The target was an acyltransferase from Gammaproteobacteria.

Target sequence: MQGKGLIRLSDGCMLGVYPSANIYNGECYLEARSASATVDIGQQVYINNDAIIIADKSSISIGDNTLIGPRFICFDSNFHPLHPNKRLSSDYSCKPVRIGRNVFIGANVTVLQGVNIGDNSVIGAGSVISQDVPANVIVKAGLELAFFDLK

Starting minibinder sequence: MPVLRVRVRQRDGEAEVTARVPDADLEVIVPPDFTATRTRFDGYHEVTLRRPGPLRVSRLEFRAVD

Here is the predicted structure of the unmutated complex.
Amino acid sequence: MQGKGLIRLSDGCMLGVYPSANIYNGECYLEARSASATVDIGQQVYINNDAIIIADKSSISIGDNTLIGPRFICFDSNFHPLHPNKRLSSDYSCKPVRIGRNVFIGANVTVLQGVNIGDNSVIGAGSVISQDVPANVIVKAGLELAFFDLK
Amino acid sequence: MPVLRVRVRQRDGEAEVTARVPDADLEVIVPPDFTATRTRFDGYHEVTLRRPGPLRVSRLEFRAVD
């Protein structure tokens, strides 16, 4: 009996809010593209302005107490197959994204499909996260991911 | 396809949340501090929620249904 596409914001969430360089004109965009797609934002999550979060066929979840800087982008989908012979078909990768509890994400971070970010980790501004991030580490932006212990 | 889209805006001391879905009904769990307006357009349903102050919720849920 369950329905088509779901977007849920749990208690205490703040989206598209102060402090921001443009507190009067910021927005966030959330999308669930199919009946199986879910965007689930945990309790006390803060997401700054201009976030784009799109669940295509799977799910995107953000754990409690996570803080996310402006211009966050997260997709659970490649939207198109990688093989050129199949480019326009529906045969593409779509895997759940899990962002853990108490994660701190800097500005301009992109999280790609199928990524799991462990609890308490810090994602440096400007990062493109294309692989799993362990709990309790710092990711600094660069050409390759590097993991550092929290201090 | 019933693509569920939600936009969250902050403007001039008010939070505005607009949810839209084509060719489906839209179920919304609305906290008591929001004012909700439903509008039917050709081919889609839209719900706009407004409250004074920033978007801070006691639970907000959007579900596209048949």

All structures and binding effects described here were computed, and would need experiments to confirm them.

## Candidate 1: R9→Q, R63→D

Binder R9 formed a salt bridge with target E27, while R63 lay against target L6, near the like-charged R8. Replacing both reduced predicted binding. Q9 still hydrogen-bonded to target E27 and D63 still touched L6, so the lost salt bridge may have outweighed any relief from repulsion.

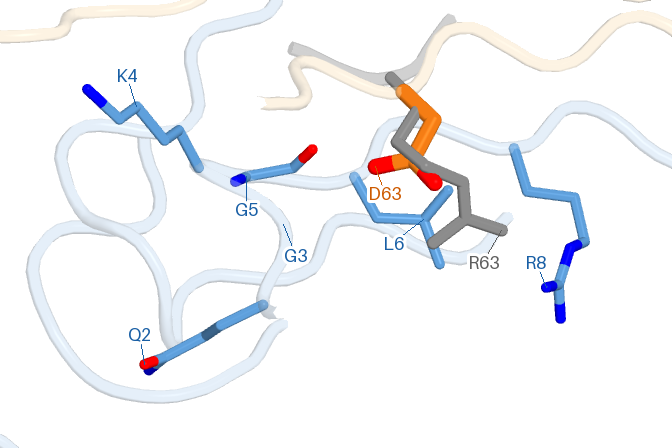
R63→D near target L6 and R8, with the old side chain gray, the new one orange and target residues blue. Throughout, dashed lines are the polar contacts of just the one model drawn; a bond that most other predictions lack is treated as absent in the text.

## Candidate 2: L55→M, S58→N, R63→G

In the parent, still the starting design, L55 rested on target L15, S58 grazed target D11, and R63 met target L6. The calculation disfavored this candidate and gave no reliable binding pose. A more flexible methionine and a glycine within a strand could both have loosened the fit.

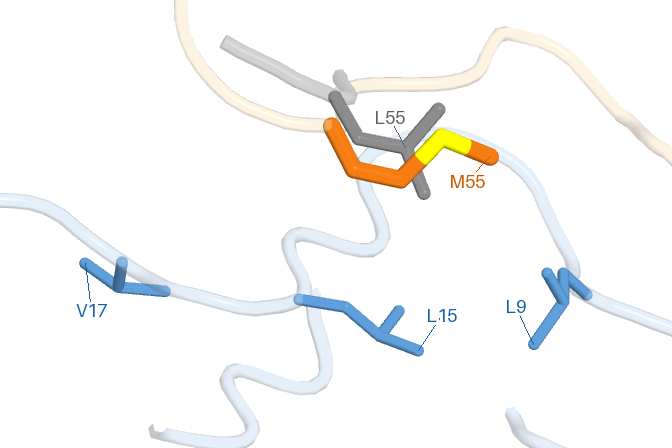
L55→M beside target L9, L15 and V17.

## Candidate 3: L60→W, F62→W

These binder strand residues contacted target L9 and I7, respectively, through both packing and backbone hydrogen bonds. The predicted effect was strongly negative. No dependable pose emerged, perhaps because two tryptophans were too bulky for the paired strands.

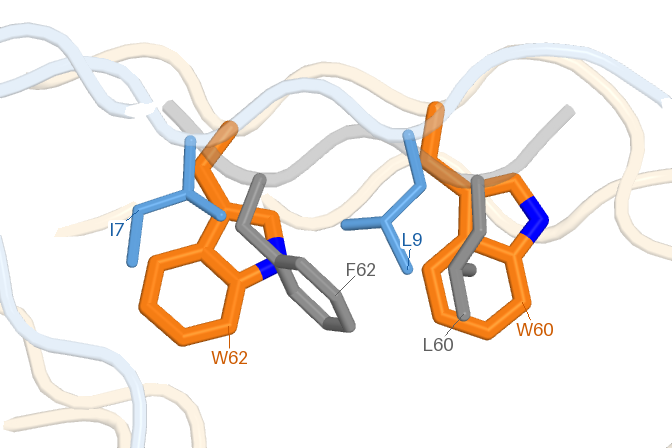
L60→W and F62→W alongside target I7 and L9.

## Candidate 4: L4→F, V57→Y

Binder L4 nestled against target L6 and I7, and V57 against target L9 and C13. This pair underperformed badly in silico. The placement was uncertain, but aromatic rings may have crowded sites suited to smaller aliphatic side chains.

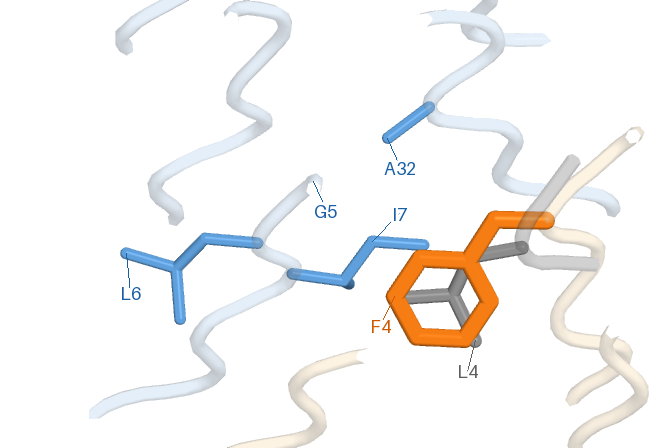
L4→F among target G5, L6, I7 and A32.

## Candidate 5: M1→G, V8→I, S58→D

Binder V8 touched target L15 and paired with the backbone of C28. M1 only brushed target R33 and S34, as S58 did target D11. Predicted binding improved, and this candidate became the parent. I8 kept the valine's contacts, while D58 gained a backbone hydrogen bond to target D11. That bond or isoleucine's extra nonpolar bulk may have helped, though neither mutation was tested alone.

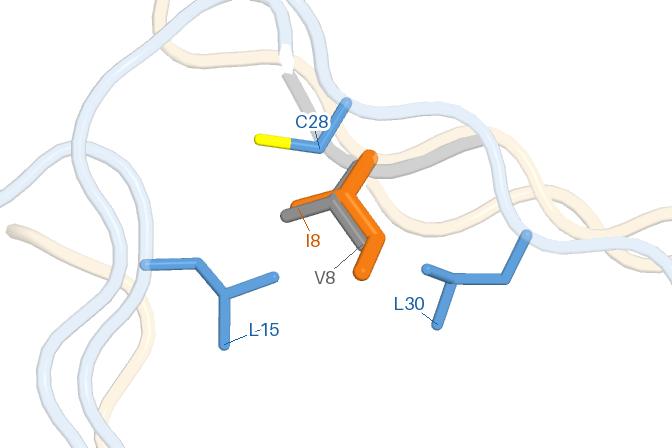
V8→I near target L15, C28 and L30.

## Candidate 6: L4→W, V57→M, D58→Y

Besides the packing of L4 on target L6 and I7, this set involved a binder loop in which V57 bonded to the backbone of target G12 and C13, and D58 to that of D11. The calculation strongly disfavored it. Without a trustworthy pose, crowding by the larger side chains was only a plausible explanation.

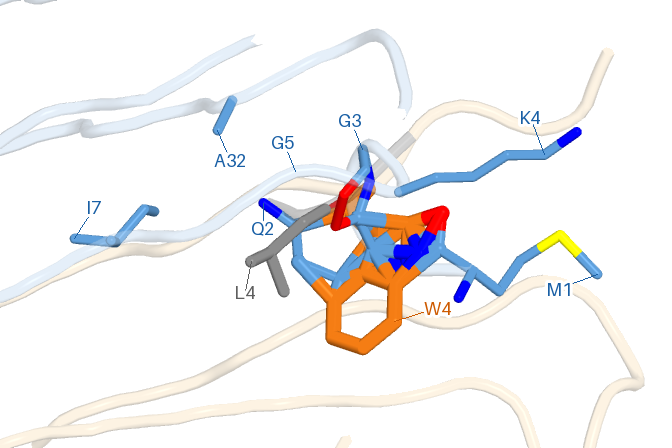
L4→W near target K4, G5, I7 and A32.

## Candidate 7: L4→N, R11→K, E61→Q

The parent's L4 sat against target L6 and I7, R11 skimmed target N25, and E61 lay across target L6 and R8. Predicted binding fell sharply, and the complex could not be modelled with confidence. The least conservative mutation, a polar asparagine in a hydrophobic site, was the likeliest cause.

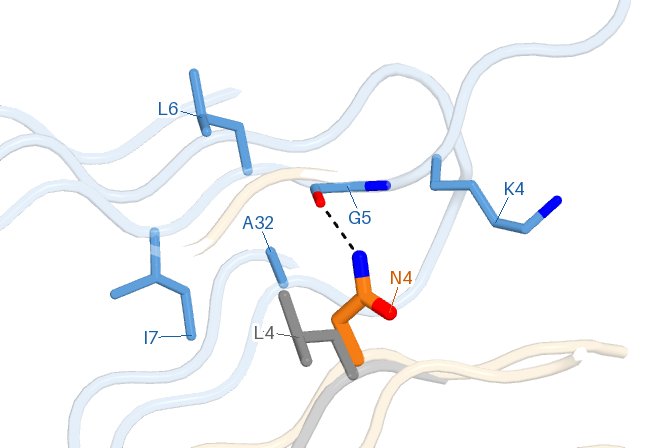
L4→N beside target L6, I7 and A32.

## Candidate 8: V3→P, I8→F

Binder V3 contacted target E31 and R33, while the I8 side chain reached only target L15. This candidate outperformed the parent in silico and replaced it. F8 spanned target L9, L15 and L30 while keeping the backbone bond to C28. P3 retained only the contact with target R33, and D58 now hydrogen-bonded to the backbone of target G12. Better filling of the leucine cluster probably contributed, although proline's share could not be separated.

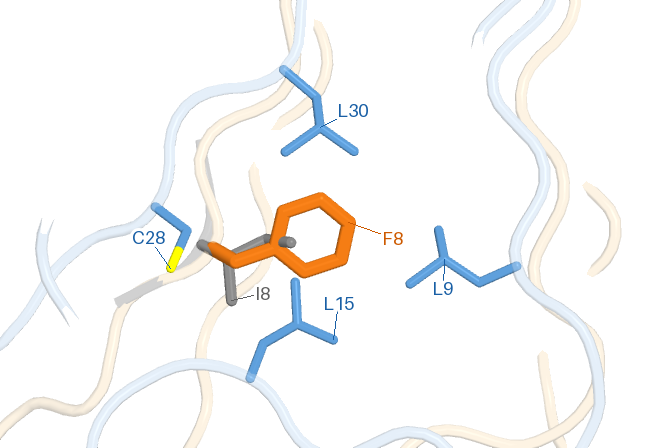
I8→F among target L9, L15, C28 and L30.

## Candidate 9: R5→D, D12→M, D58→N

Binder R5 made a hydrogen bond to target Y29 and a salt bridge to E31. D12 hardly reached target Y24, and D58 bonded to target G12 near the like-charged D11. Predicted binding was essentially unchanged, so the parent was kept.

D5 lost the arginine's polar bonds, and binder Q10 lost its backbone bond to target G26. However, M12 settled against target Y24, F62 gained packing on target I7, and N58 held the G12 bond without the repulsion. Gains and losses may have cancelled.

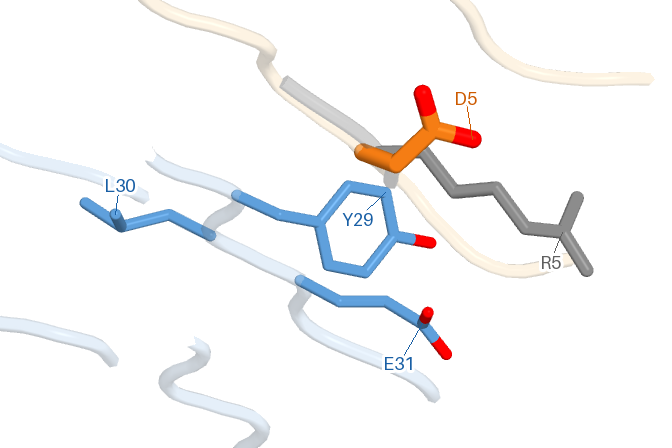
R5→D beside target Y29, L30 and E31.

## Candidate 10: F8→V, Q10→Y, E61→D

In the parent, F8 occupied the target's leucine cluster, Q10 paired with the backbone of target G26, and E61 rested on target L6 and R8. The predicted effect was large and negative. V8 lost target L9 and L30, while Y10 and D58 lost their bonds to target G26 and G12. D61 formed a salt bridge with target R8 but left L6, apparently too little compensation.

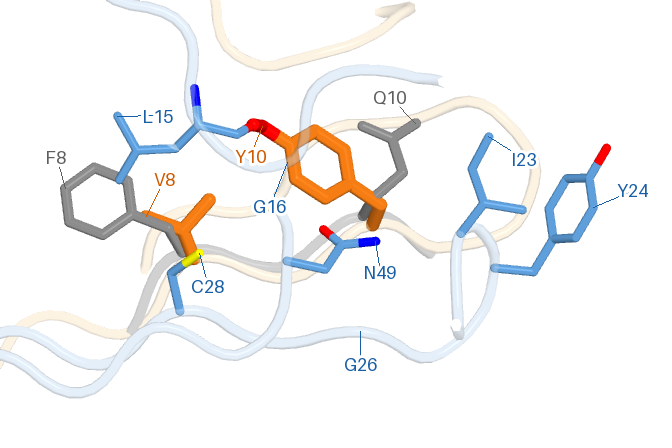
F8→V and Q10→Y near target L15, Y24, G26 and C28.

## Candidate 11: F8→V, L55→V, D58→K

Binder F8 and L55 both leaned on target L15, with L55 also bonding to its backbone, and D58 hydrogen-bonded to target G12. The candidate underperformed by a wide margin in silico. V8 again gave up target L9 and L30, V55 lost the backbone bond, and K58 merely skirted the target loop. The recurring loss at position 8 suggested that the ring mattered.

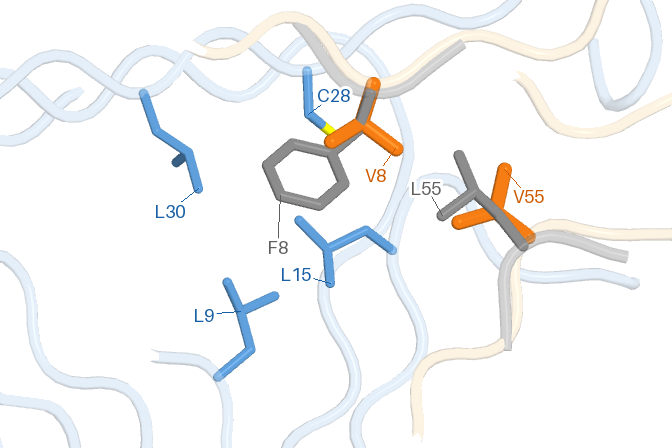
F8→V and L55→V around target L9, L15 and L30.

## Candidate 12: T18→V, H45→V, T48→V

None of these binder strand residues had a lasting contact with the target. The calculation favored the three valines, and they were carried forward in a new parent. They made no persistent target contacts either, so the interface did not explain the gain. Valine suits β-strands and may have steadied the binder's fold.

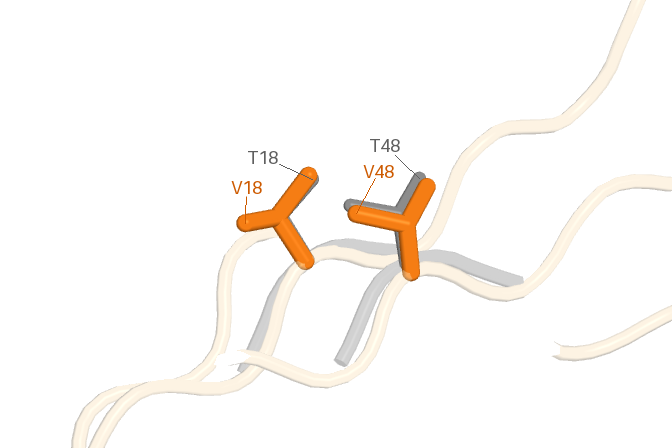
T18→V and T48→V, with no target residue close enough to be drawn.

## Candidate 13: L4→A, A64→F

Binder L4 packed against target L6 and I7 and bonded to the backbone of A32, while A64 paired with target G5. Predicted binding was greatly reduced. Both backbone bonds survived and F64 added packing on target G5, but A4 no longer reached target L6 or I7. Together with the earlier substitutions, this suggested that position 4 needed leucine's size as well as its hydrophobicity.

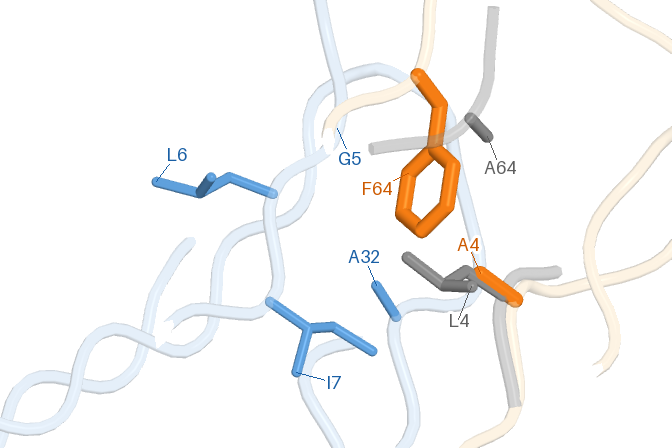
A64→F and L4→A near target G5, L6, I7 and A32.

## Candidate 14: R7→K, F8→K, E61→A

Binder R7 lay on target Y29 and formed a salt bridge with E27. F8 sat among the target leucines, and E61 touched target L6 and R8. The mutations were heavily disfavored by the calculation, which left the pose unresolved. Placing a charged lysine in the leucine cluster was probably the most costly change.

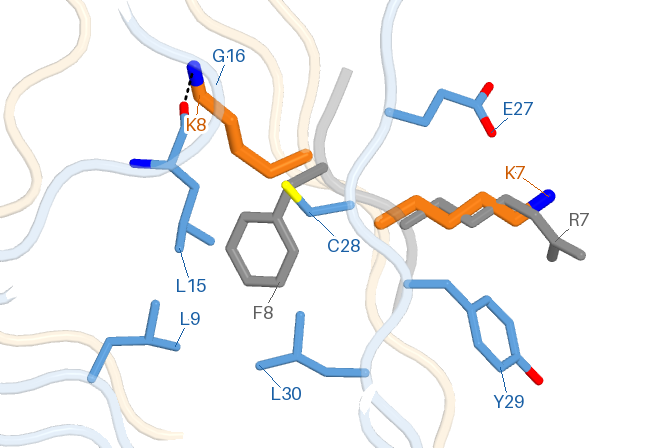
F8→K and R7→K near target L9, L15, E27, Y29 and L30.

## Candidate 15: D12→T, E61→K, F62→I

The parent's D12 glanced off target N25, E61 contacted target L6 and R8, and F62 rested on target I7. The predicted effect was about neutral, and the mutations were not retained. K61 lost target R8, and I62 kept only its backbone bond to target I7. Possibly offsetting this, T12 met target Y24, and binder R59 gained a salt bridge to target D11 and a backbone bond to L9.

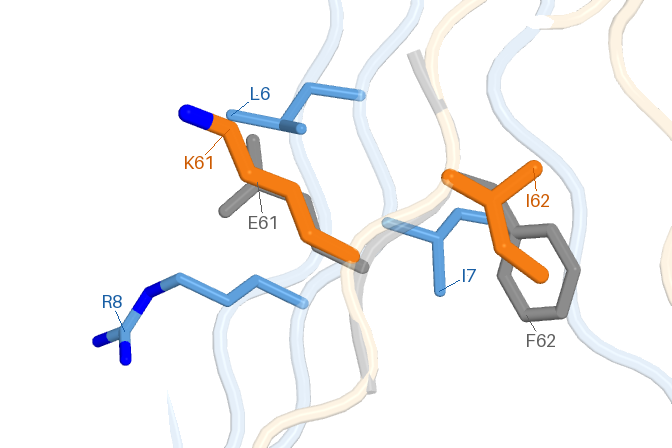
E61→K and F62→I alongside target L6, I7 and R8.

## Candidate 16: R11→H, D58→P, L60→I

Binder R11 lightly touched target N25 and E27, while D58 and L60 hydrogen-bonded to the backbones of target G12 and L9. Predicted binding dropped steeply. H11 gained hydrogen bonds to target Y24 and N25, and I60 added packing on target L9. P58, however, lost the G12 bond, and its rigid ring may have distorted the binder loop.

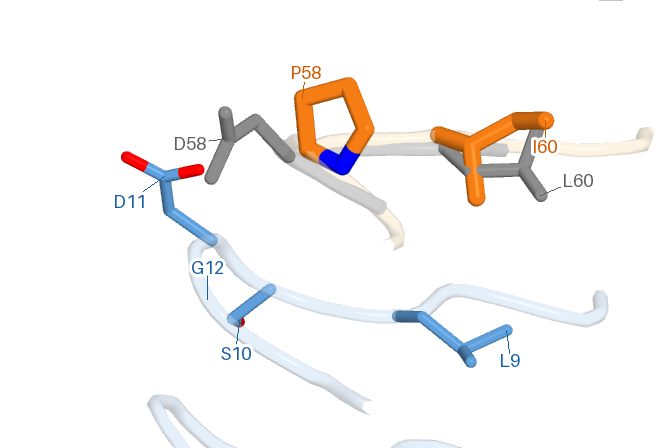
D58→P and L60→I beside target L9, S10, D11 and G12.

## Candidate 17: V57→L, F62→Y

Binder V57 fitted against target L9 and C13, and F62 against target I7. The candidate fell far short of the parent in silico. Both new residues kept their backbone bonds but lost their side-chain packing. Since an earlier candidate had tolerated losing that packing at position 62, L57 was the stronger suspect, though tyrosine's hydroxyl could also have interfered.

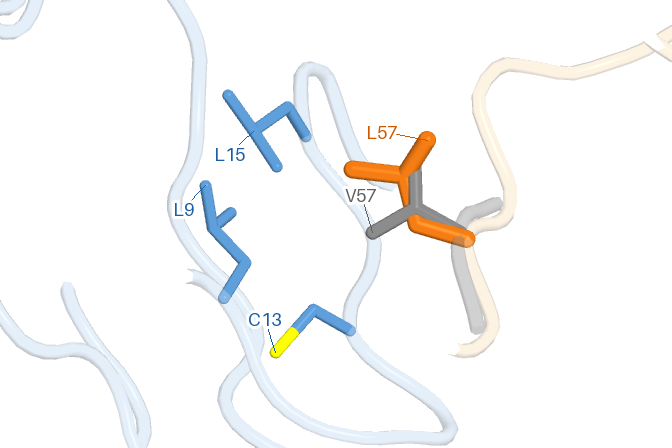
V57→L near target L9, C13 and L15.

## The resulting design

Candidate 12 was the best overall, with a confidently modelled interface and predicted binding far better than the starting design's. It carried M1→G, V3→P, V8→F, T18→V, H45→V, T48→V and S58→D.

Final sequence: GPPLRVRFRQRDGEAEVVARVPDADLEVIVPPDFTATRTRFDGYVEVVLRRPGPLRVDRLEFRAVD

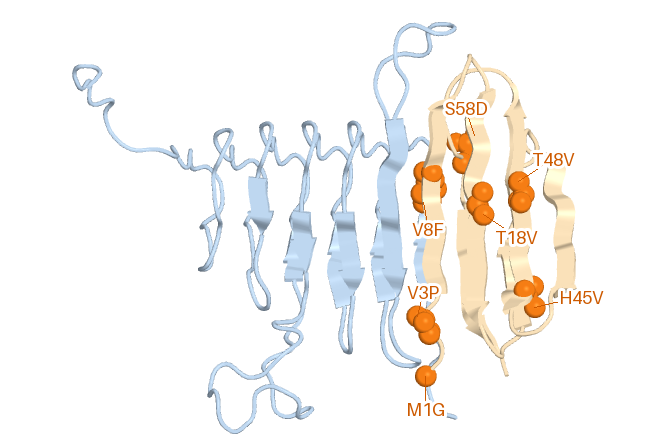
The final complex, with the target pale blue, the binder pale orange and side chains that differ from the start as orange spheres.

## What the predictions favored

The predictions favored a binder that paired backbones with two stretches of the target: binder residues 4–10 along target G26–A32, and binder residues 55–64 along target G5–L15. Hydrophobic side chains of the appropriate size supported this pairing. The preferred set was an aromatic F8 against target L9, L15 and L30, a leucine at position 4 against target L6 and I7, and a compact V57 against target L9 and C13.

Binder R7 and R9 complemented target E27, and R5 complemented target E31, although its loss was tolerated in one combination. At position 58, aspartate or asparagine could hydrogen-bond to target G12. Valines in the binder's strands away from the interface were also favored as a group.

The calculations argued against a small or charged residue at position 8, aromatic, polar or very small replacements for L4, anything larger at 57, proline, lysine or tyrosine at 58, and paired tryptophans at 60 and 62. Because every candidate combined mutations, these preferences remained inferences about individual positions.